Target, a CdiI immunity protein domain-containing protein from Gammaproteobacteria: MSNDKLNELLMIINEPKFFDFLLHINIDDALDKRDGDEFEKQWLNSFNKIKNICFPDDCIEIINRIREASFKLSFKVCGDSDISAYISDDFEMISKCLLLNDSECWPLSYLLNRYLKGEFPG

Starting binder, a nanobody: EVQLVESGGGLVQPGRSLTLSCAASGFTVSSYYVGWYRQAPGKQRELVAAIIKSFISYADSVKGRFTISRDNAKNSIYLQMNSLRPEDTALYYCAASKYVLDIENGYWGQGTQVTVSS

Here is the predicted structure of the unmutated complex.
């Protein structure tokens, strides 16, 4: 069980400057890219694979902290609730993939990789 | 005193492999965000691969071909480069930082040249 990985993720997203890349994105263009056919297909496929999986209460608590932090910190930078909601949903899916220890799942191989490069996924 | 020393660069033919090494001193590689950057002539420096605690990130252009790794016992990081292409020709830098996405303000080695050419 990898609560250690979720704790590391929570520490990383709380670092100064982690979401500062959002200062340099075009909000409308970023939102439009989230609606792209290939991106949306991959996102929905990943979501559907995990939506009915139950996680222990202590894991859910950490996931909720990650959701809250990613929303608040990104909103503080970009001021856009739609961008921040996408980010919090992405990090929930990333967190669940970490708990399932599925290193090749799309939320880890694509979504997390984009954030760790300072890029908004889309 | 923090030092990063790269080695393993050279001239190789397209399609071949090369391993870069980076020996770190003055800090523990597992405690820092570490990575490889490269700079081709006339271009800006770009991220190639990074280790961020237990997470790894790659540039899209190298995914599936390059592998970053860490040997904590030797306090070293490596870049295995397979299926090399001429566009991989660059000066490769090892870098380390206390914060993710702030590596430009971190520590840098002097670089090792990789040239991929017939």
């Amino acid at each position: 069980m990898s609560n250690d990985k979720l704790n590391e993720l929570l520490m990383i997203i709380n670092e100064p400057k982690f979401f500062d890349f959002l200062l340099h994105i075009n909000i409308d263009d970023a939102l439009d890219k989230r609606d792209g056919d290939e991106f949306e297909k991959q996102w929905l496929n990943s979501f559907n694979k995990i939506k009915n999986i139950c996680f222990p209460d202590d894991c859910i608590e950490i996931i909720n902290r990650i959701r809250e932090a990613s929303f608040k910190l990104s909103f503080k930078v970009c001021g856009d609730s739609d961008i921040s909601a996408y980010i919090s949903d992405d990090f929930e899916m990333i967190s669940k993939c970490l708990l399932l220890n599925d290193s090749e799942c799309w939320p880890l191989s694509y979504l997390l990789n984009r954030y760790l490069k300072g890029e908004f996924p889309g | 005193e923090v030092q990063l020393v790269e080695s393993g660069g050279g001239l190789v033919q397209p399609g071949r492999s090369l391993t870069l090494s980076c020996a770190a001193s003055g800090f523990t590689v597992s405690s820092y965000y570490v990575g490889w950057y490269r700079q081709a002539p006339g271009k800006q420096r770009e991220l190639v691969a990074a280790i961020i605690k237990s997470f790894i990130s790659y540039a899209d252009s190298v995914k599936g071909r390059f592998t970053i790794s860490r040997d904590n016992a030797k306090n070293s990081i490596y870049l295995q480069m397979n299926s090399l292409r001429p566009e991989d020709t660059a000066l490769y830098y090892c870098a380390a930082s206390k914060y993710v996405l702030d590596i430009e303000n971190g520590y840098w080695g002097q670089g090792t040249q990789v040239t991929v050419s017939s």

The site is mostly helical. Target Leu9, Ile12, Leu98, Leu112 and Leu116 form a hydrophobic patch that meets the binder's CDR2, with Glu8 and Asn113 as polar partners. CDR3 lies against target Glu15 through Phe18 and reaches Lys117 and Gly118. Residues are numbered sequentially along each chain, not by an antibody scheme.

All structures and effects described here are computed predictions, assessed at the interface rather than measured. Each variant is built on and compared with the baseline, the best design so far.

Leucine 101 to phenylalanine, in the binder's CDR3, is predicted to weaken binding greatly. Leu101 rests against target Phe18, Lys117 and Gly118, whereas the variant cannot be placed reliably on the target. The larger ring may be hard to accommodate in the loop as it stands.

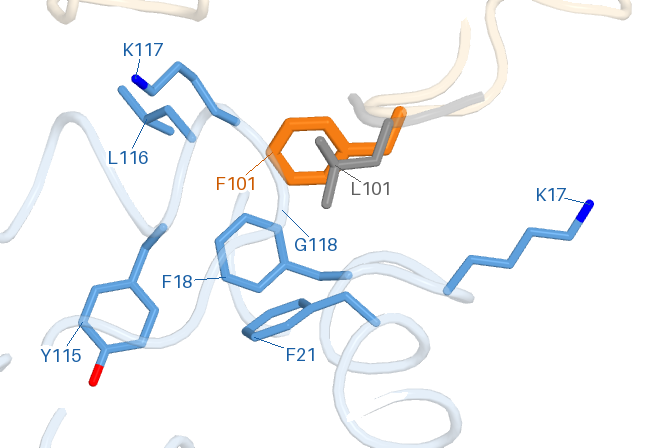
Leucine 101 to phenylalanine, overlaid on the baseline pose, with the old side chain gray, the new one orange and target residues, including Phe18 and Lys117, blue. Here and below, any dashes link polar atoms that lie close in one sampled model; a bond that most other predictions lack is treated as absent in the text.

Put simply, valine 100 to alanine in CDR3 is expected to make the binder stick much more tightly. The backbone hydrogen bond to target Glu15 stays, while valine's contact with Phe18 goes. A smaller side chain may let the loop settle better: binder Leu101 now meets target Leu116 instead of Lys117, although Asp102 loses its salt bridge to target Lys17. This variant becomes the baseline.

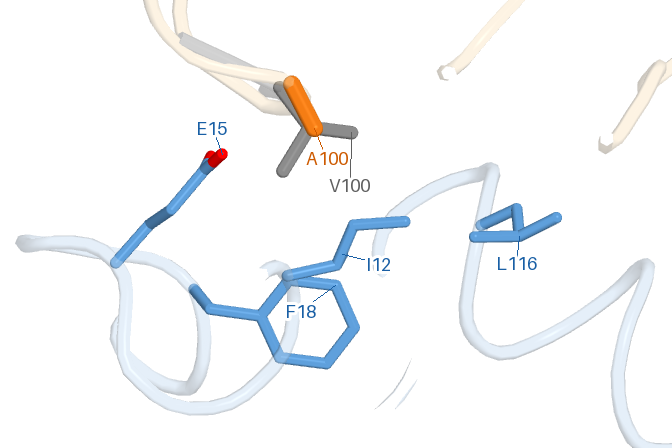
Valine 100 to alanine, with target Ile12, Glu15, Phe18 and Leu116.

Modeled next is leucine 101 to phenylalanine alongside Ala100, and it appears to impair binding severely. Leucine's packing against target Phe18, Leu116 and Gly118 gives way to an uncertain binding mode. Trimming the neighbor evidently is not enough to admit the ring.

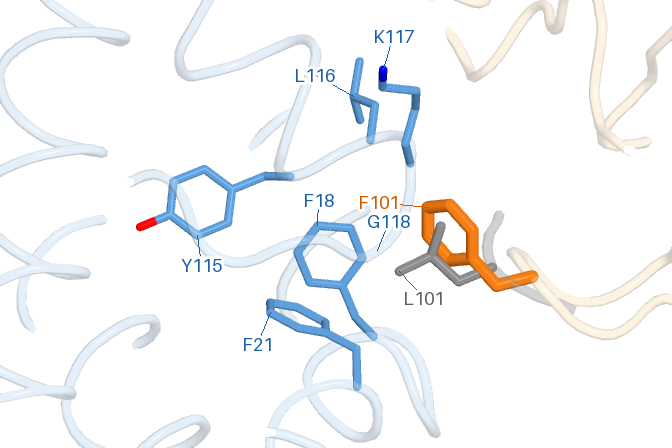
Leucine 101 to phenylalanine, overlaid on the baseline pose by target Phe18, Leu116 and Gly118.

Aspartate 102 to isoleucine, also in CDR3, sharply weakens predicted binding. Aspartate only grazes target Lys17, and isoleucine finds no lasting partner, though binder Ala100 gains contact with target Phe18. The contacts do not explain so large a loss.

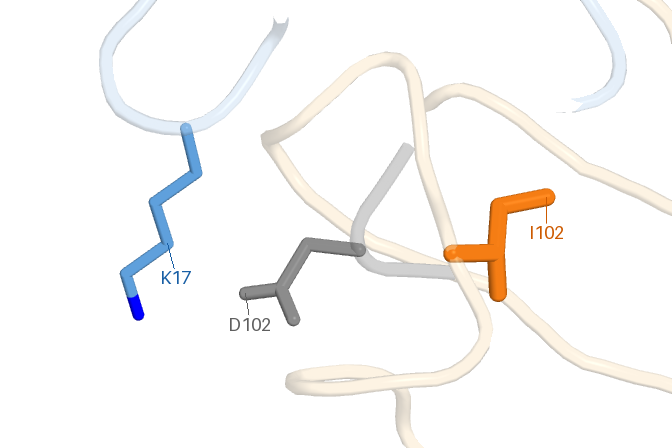
Aspartate 102 to isoleucine, with target Lys17.

With phenylalanine 55 to arginine in CDR2, the binder is expected to stick far less tightly. The ring lies against target Leu9, Ile12, Leu98, Leu112 and Leu116, plus Lys5 and Glu8. The arginine variant has no dependable pose, plausibly because a flexible, charged side chain is a poor match for this greasy patch.

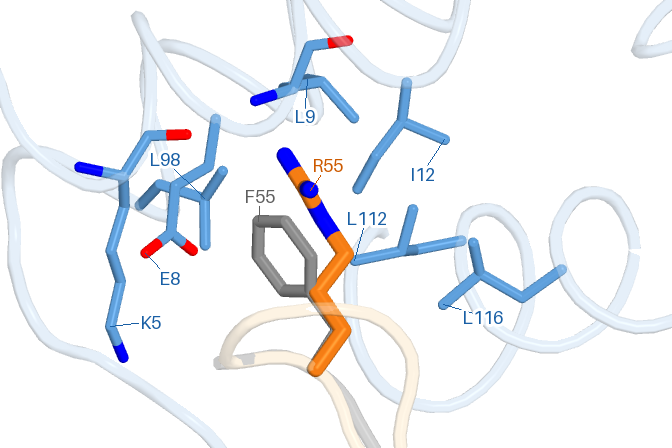
Phenylalanine 55 to arginine, overlaid on the baseline pose among target Leu9, Ile12, Leu98 and Leu112.

When aspartate 102 to tryptophan is modeled, binding appears badly impaired. Aspartate's contact with target Lys17 is marginal, yet the whole placement becomes uncertain. Together with isoleucine, this suggests that the loop tolerates hydrophobic bulk poorly here.

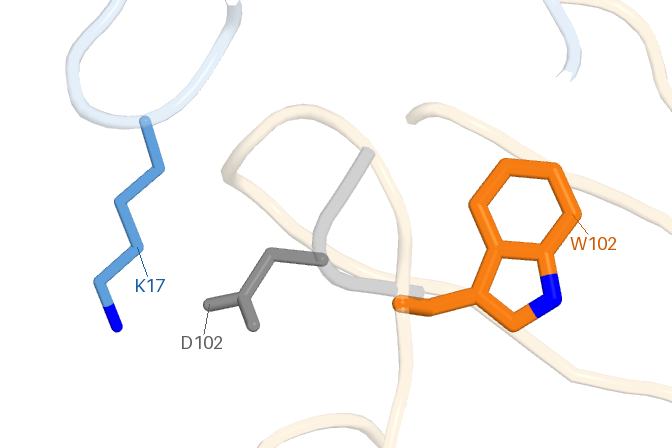
Aspartate 102 to tryptophan, overlaid on the baseline pose near target Lys17.

Leucine 101 to glycine in the binder is predicted to weaken binding. Packing against target Phe18, Leu116 and Gly118 dwindles to a brush with Lys17 and Phe18. Binder Ser54 gains a hydrogen bond to target Lys5, and Ser57 engages target Leu116 and the Asn113 backbone, but these apparently cannot replace the lost side chain.

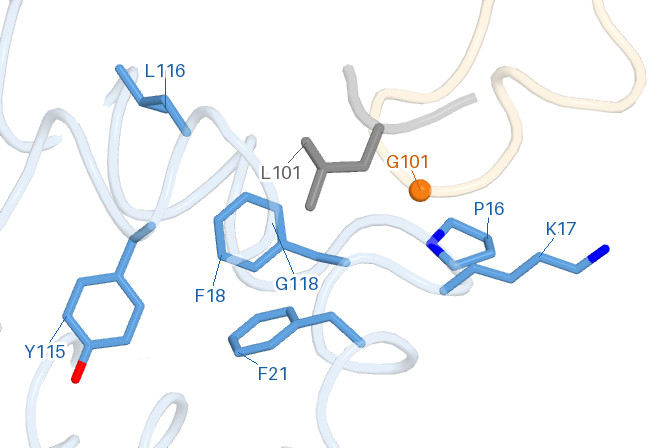
Leucine 101 to glycine, with target Lys17, Phe18, Leu116 and Gly118.

Leucine 101 to isoleucine makes the binder hold on much less tightly in the prediction. Isoleucine keeps target Gly118 but trades Phe18 and Leu116 for Lys17. Since the two side chains are equal in size, the likely issue is how the new shape sits in this version of the loop.

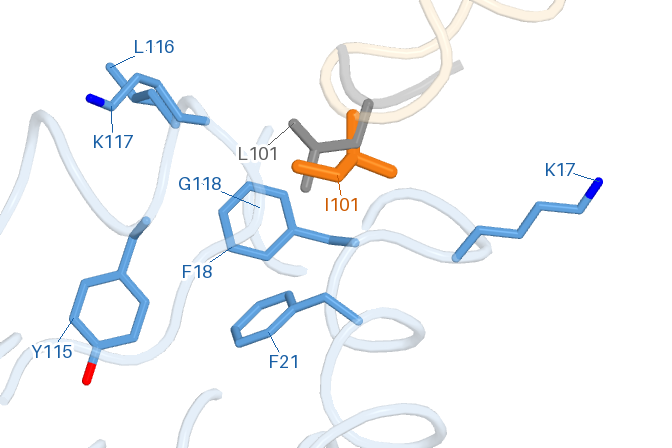
Leucine 101 to isoleucine, with target Lys17, Phe18, Leu116 and Gly118.

The mutation modeled here is tyrosine 99 to arginine in CDR3, and it appears to impair binding. Tyrosine lies against target Glu15 and Pro16, which arginine scarcely reaches, forming no salt bridge with the glutamate. Binder Ser57 adds contacts with target Asn113 and Leu116, and the Tyr58 backbone bonds to target Lys117, but the ring's packing seems to be worth more.

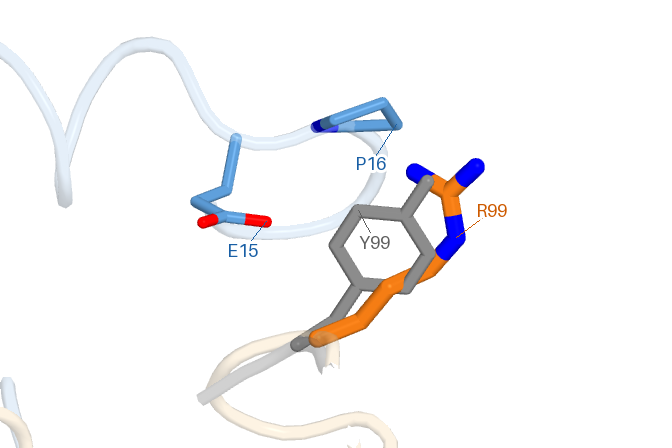
Tyrosine 99 to arginine, with target Glu15 and Pro16.

Leucine 101 to threonine weakens computed binding. Threonine still meets target Phe18 and Gly118 but loses Leu116, which binder Ser57 now touches. The shorter, more polar side chain probably covers this surface less well.

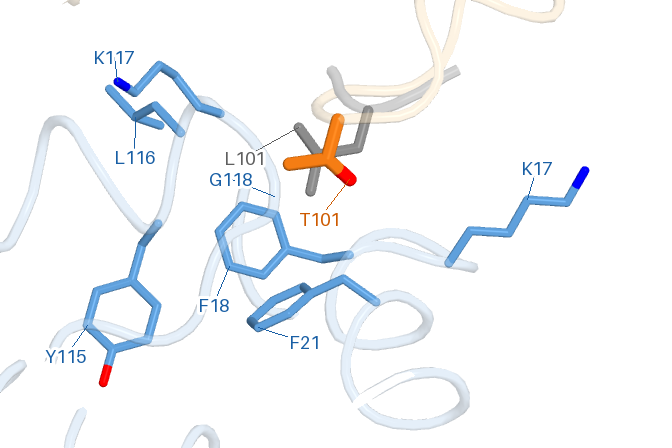
Leucine 101 to threonine, with target Phe18, Leu116 and Gly118.

Serine 54 to asparagine in CDR2 is expected to loosen the binder's grip greatly. Serine hydrogen-bonds to target Glu8 through both backbone and side chain, while the variant has no reliable placement. The longer amide may be unable to reproduce that close geometry.

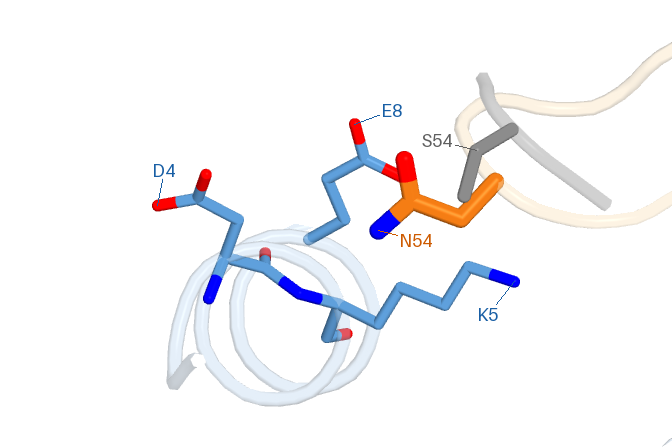
Serine 54 to asparagine, overlaid on the baseline pose near target Asp4, Lys5 and Glu8.

Modeling phenylalanine 55 to methionine suggests severely impaired binding. Without the ring on the patch around target Ile12 and Leu112, the pose is again uncertain. Methionine is hydrophobic too, so the ring's breadth and rigidity probably matter as well.

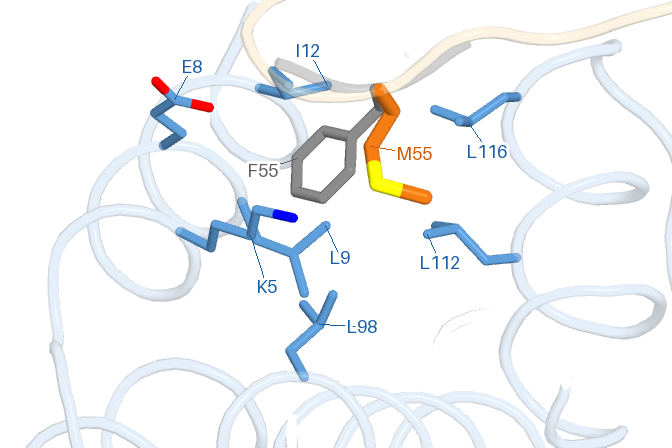
Phenylalanine 55 to methionine, overlaid on the baseline pose among target Leu9, Ile12, Leu98 and Leu112.

Leucine 101 to aspartate in the binder is predicted to weaken binding greatly. Aspartate leaves target Phe18, Leu116 and Gly118 and rests against Lys17 alone. A carboxylate is costly to bury, which may explain its retreat from the nonpolar surface.

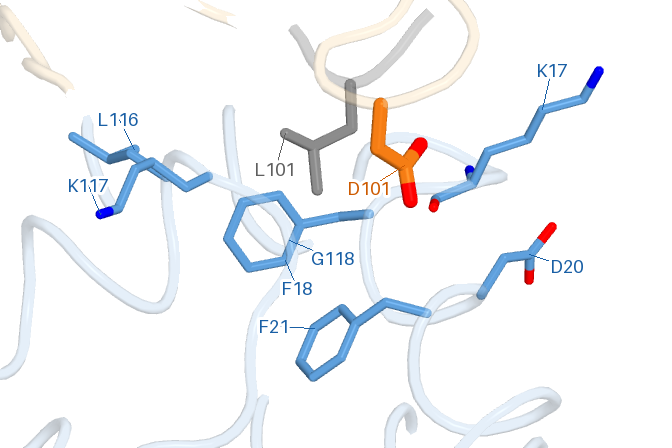
Leucine 101 to aspartate, with target Lys17, Phe18, Leu116 and Gly118.

Together, serine 57 to valine in CDR2 and leucine 101 to phenylalanine and aspartate 102 to glycine in CDR3 are expected to make the binder stick more tightly. Val57 exchanges a hydrogen bond to target Asn113 for packing against Asn113, Leu116 and Lys117. Phe101 covers target Phe18, Leu116, Lys117 and Gly118, while Gly102 gives up the faint contact with Lys17. Glycine may give the loop the freedom to seat a ring it could not accept before, but no mutation can be credited individually. All three enter the baseline.

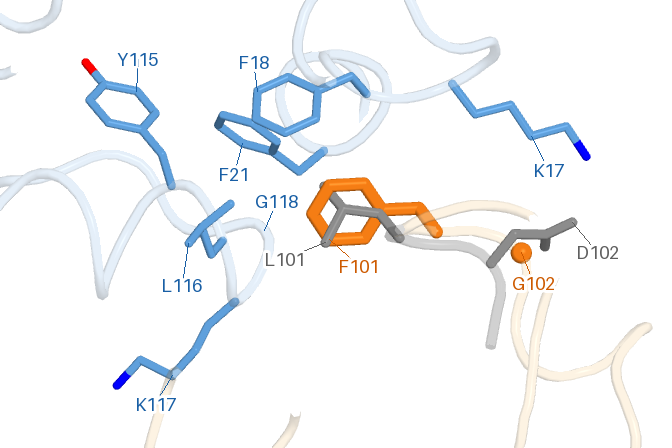
Leucine 101 to phenylalanine and aspartate 102 to glycine, with target Lys17, Phe18, Leu116, Lys117 and Gly118.

What is modeled in this case is tyrosine 58 to aspartate in CDR2, and it appears to leave binding about the same. The hydrogen bond to target Asn113 comes from the backbone and survives, which may explain the tolerance. Binder Lys63 loses its bond to the backbone of target Ser109 at little apparent cost. The baseline keeps Tyr58.

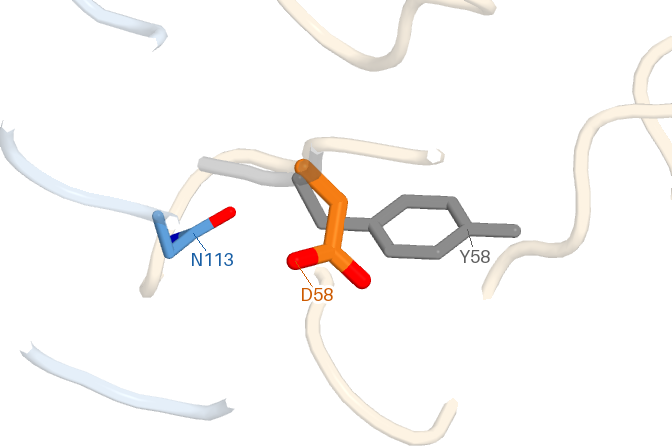
Tyrosine 58 to aspartate, with target Asn113.

Tyrosine 33 to phenylalanine in CDR1, lysine 53 to glycine in CDR2 and asparagine 105 to aspartate in CDR3 jointly weaken predicted binding by a wide margin. Lacking the hydroxyl, Phe33 loses the hydrogen bond to target Glu15 and hardly touches it. Gly53 gives up nearly all of lysine's packing against target Glu8 and Ile12. Binder Phe55 also loses target Lys5, and Tyr99 loses target Glu15 and Pro16. Asp105 forms a salt bridge with target Lys17 where asparagine has no stable partner, but this seems not to compensate. The loss cannot be assigned to any one mutation.

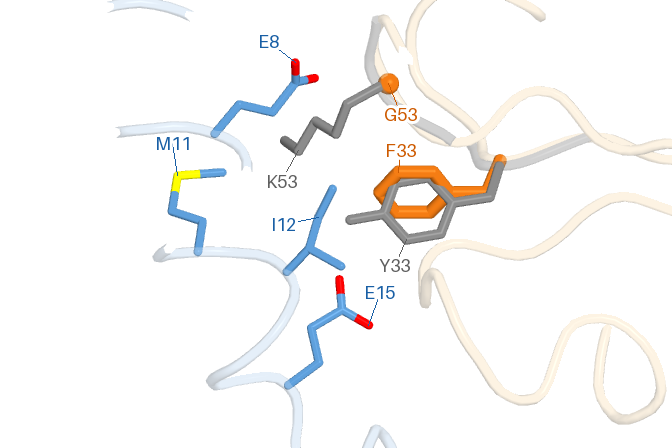
Lysine 53 to glycine and tyrosine 33 to phenylalanine, with target Glu8, Met11, Ile12 and Glu15.

Put simply, phenylalanine 101 to isoleucine is predicted to leave the binder sticking much as before. Isoleucine keeps target Phe18 but drops Leu116, Lys117 and Gly118, and binder Val57 loses target Asn113. In the earlier isoleucine variant the side chain misses Phe18, so reaching that ring may matter more than broad coverage. Phe101 stays in the baseline.

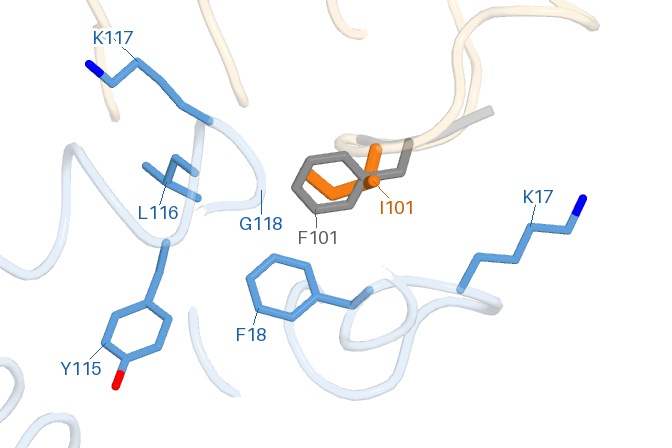
Phenylalanine 101 to isoleucine, with target Phe18, Leu116, Lys117 and Gly118.

When serine 97 to glycine is modeled at the base of CDR3, it appears to enhance binding. Neither residue makes lasting contact with the target, so the contacts offer no explanation, though extra backbone freedom may help the loop settle. The mutation is kept.

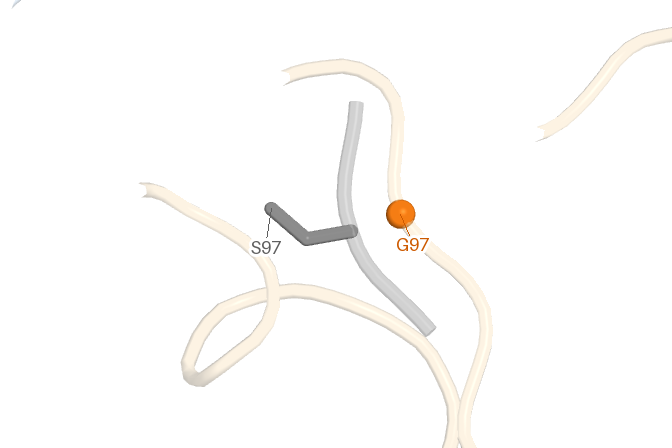
Serine 97 to glycine, with no target residue near enough to draw.

The best design overall carries Val57, Gly97, Ala100, Phe101 and Gly102. Its interface is modeled with confidence, and it is predicted to bind far better than the starting nanobody.

Final binder: EVQLVESGGGLVQPGRSLTLSCAASGFTVSSYYVGWYRQAPGKQRELVAAIIKSFIVYADSVKGRFTISRDNAKNSIYLQMNSLRPEDTALYYCAAGKYAFGIENGYWGQGTQVTVSS

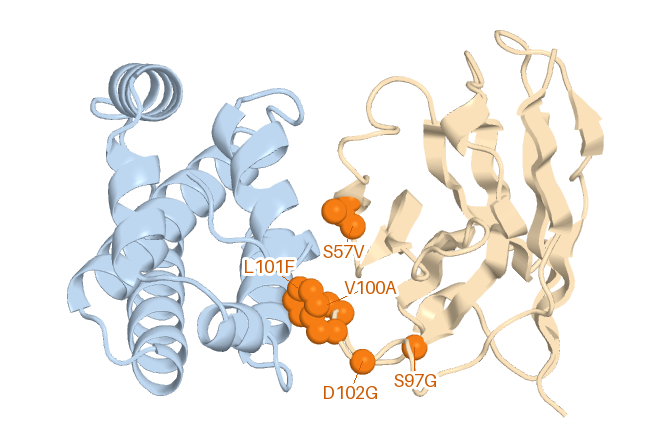
The final complex, with the target pale blue, the binder pale orange and the side chains that differ from the start as orange spheres.

Against this target, the predictions favor a CDR2 with an aromatic Phe55 on the hydrophobic patch and a compact Ser54 bonded to target Glu8. They also favor binder Tyr99 against target Glu15 and Pro16, a small Ala100 whose backbone bonds to Glu15, and a hydrophobic residue at 101 that reaches target Phe18. Which side chain suits 101 depends on its surroundings: phenylalanine and isoleucine fare well only alongside Val57 and Gly102. Glycine is preferred to serine at 97, and position 58 tolerates aspartate. Binder Tyr33 and Lys53 seem worth keeping, though they are tested only in combination.

The predictions disfavor arginine or methionine at 55, asparagine at 54, arginine at 99, tiny or polar residues at 101, and hydrophobic bulk at 102.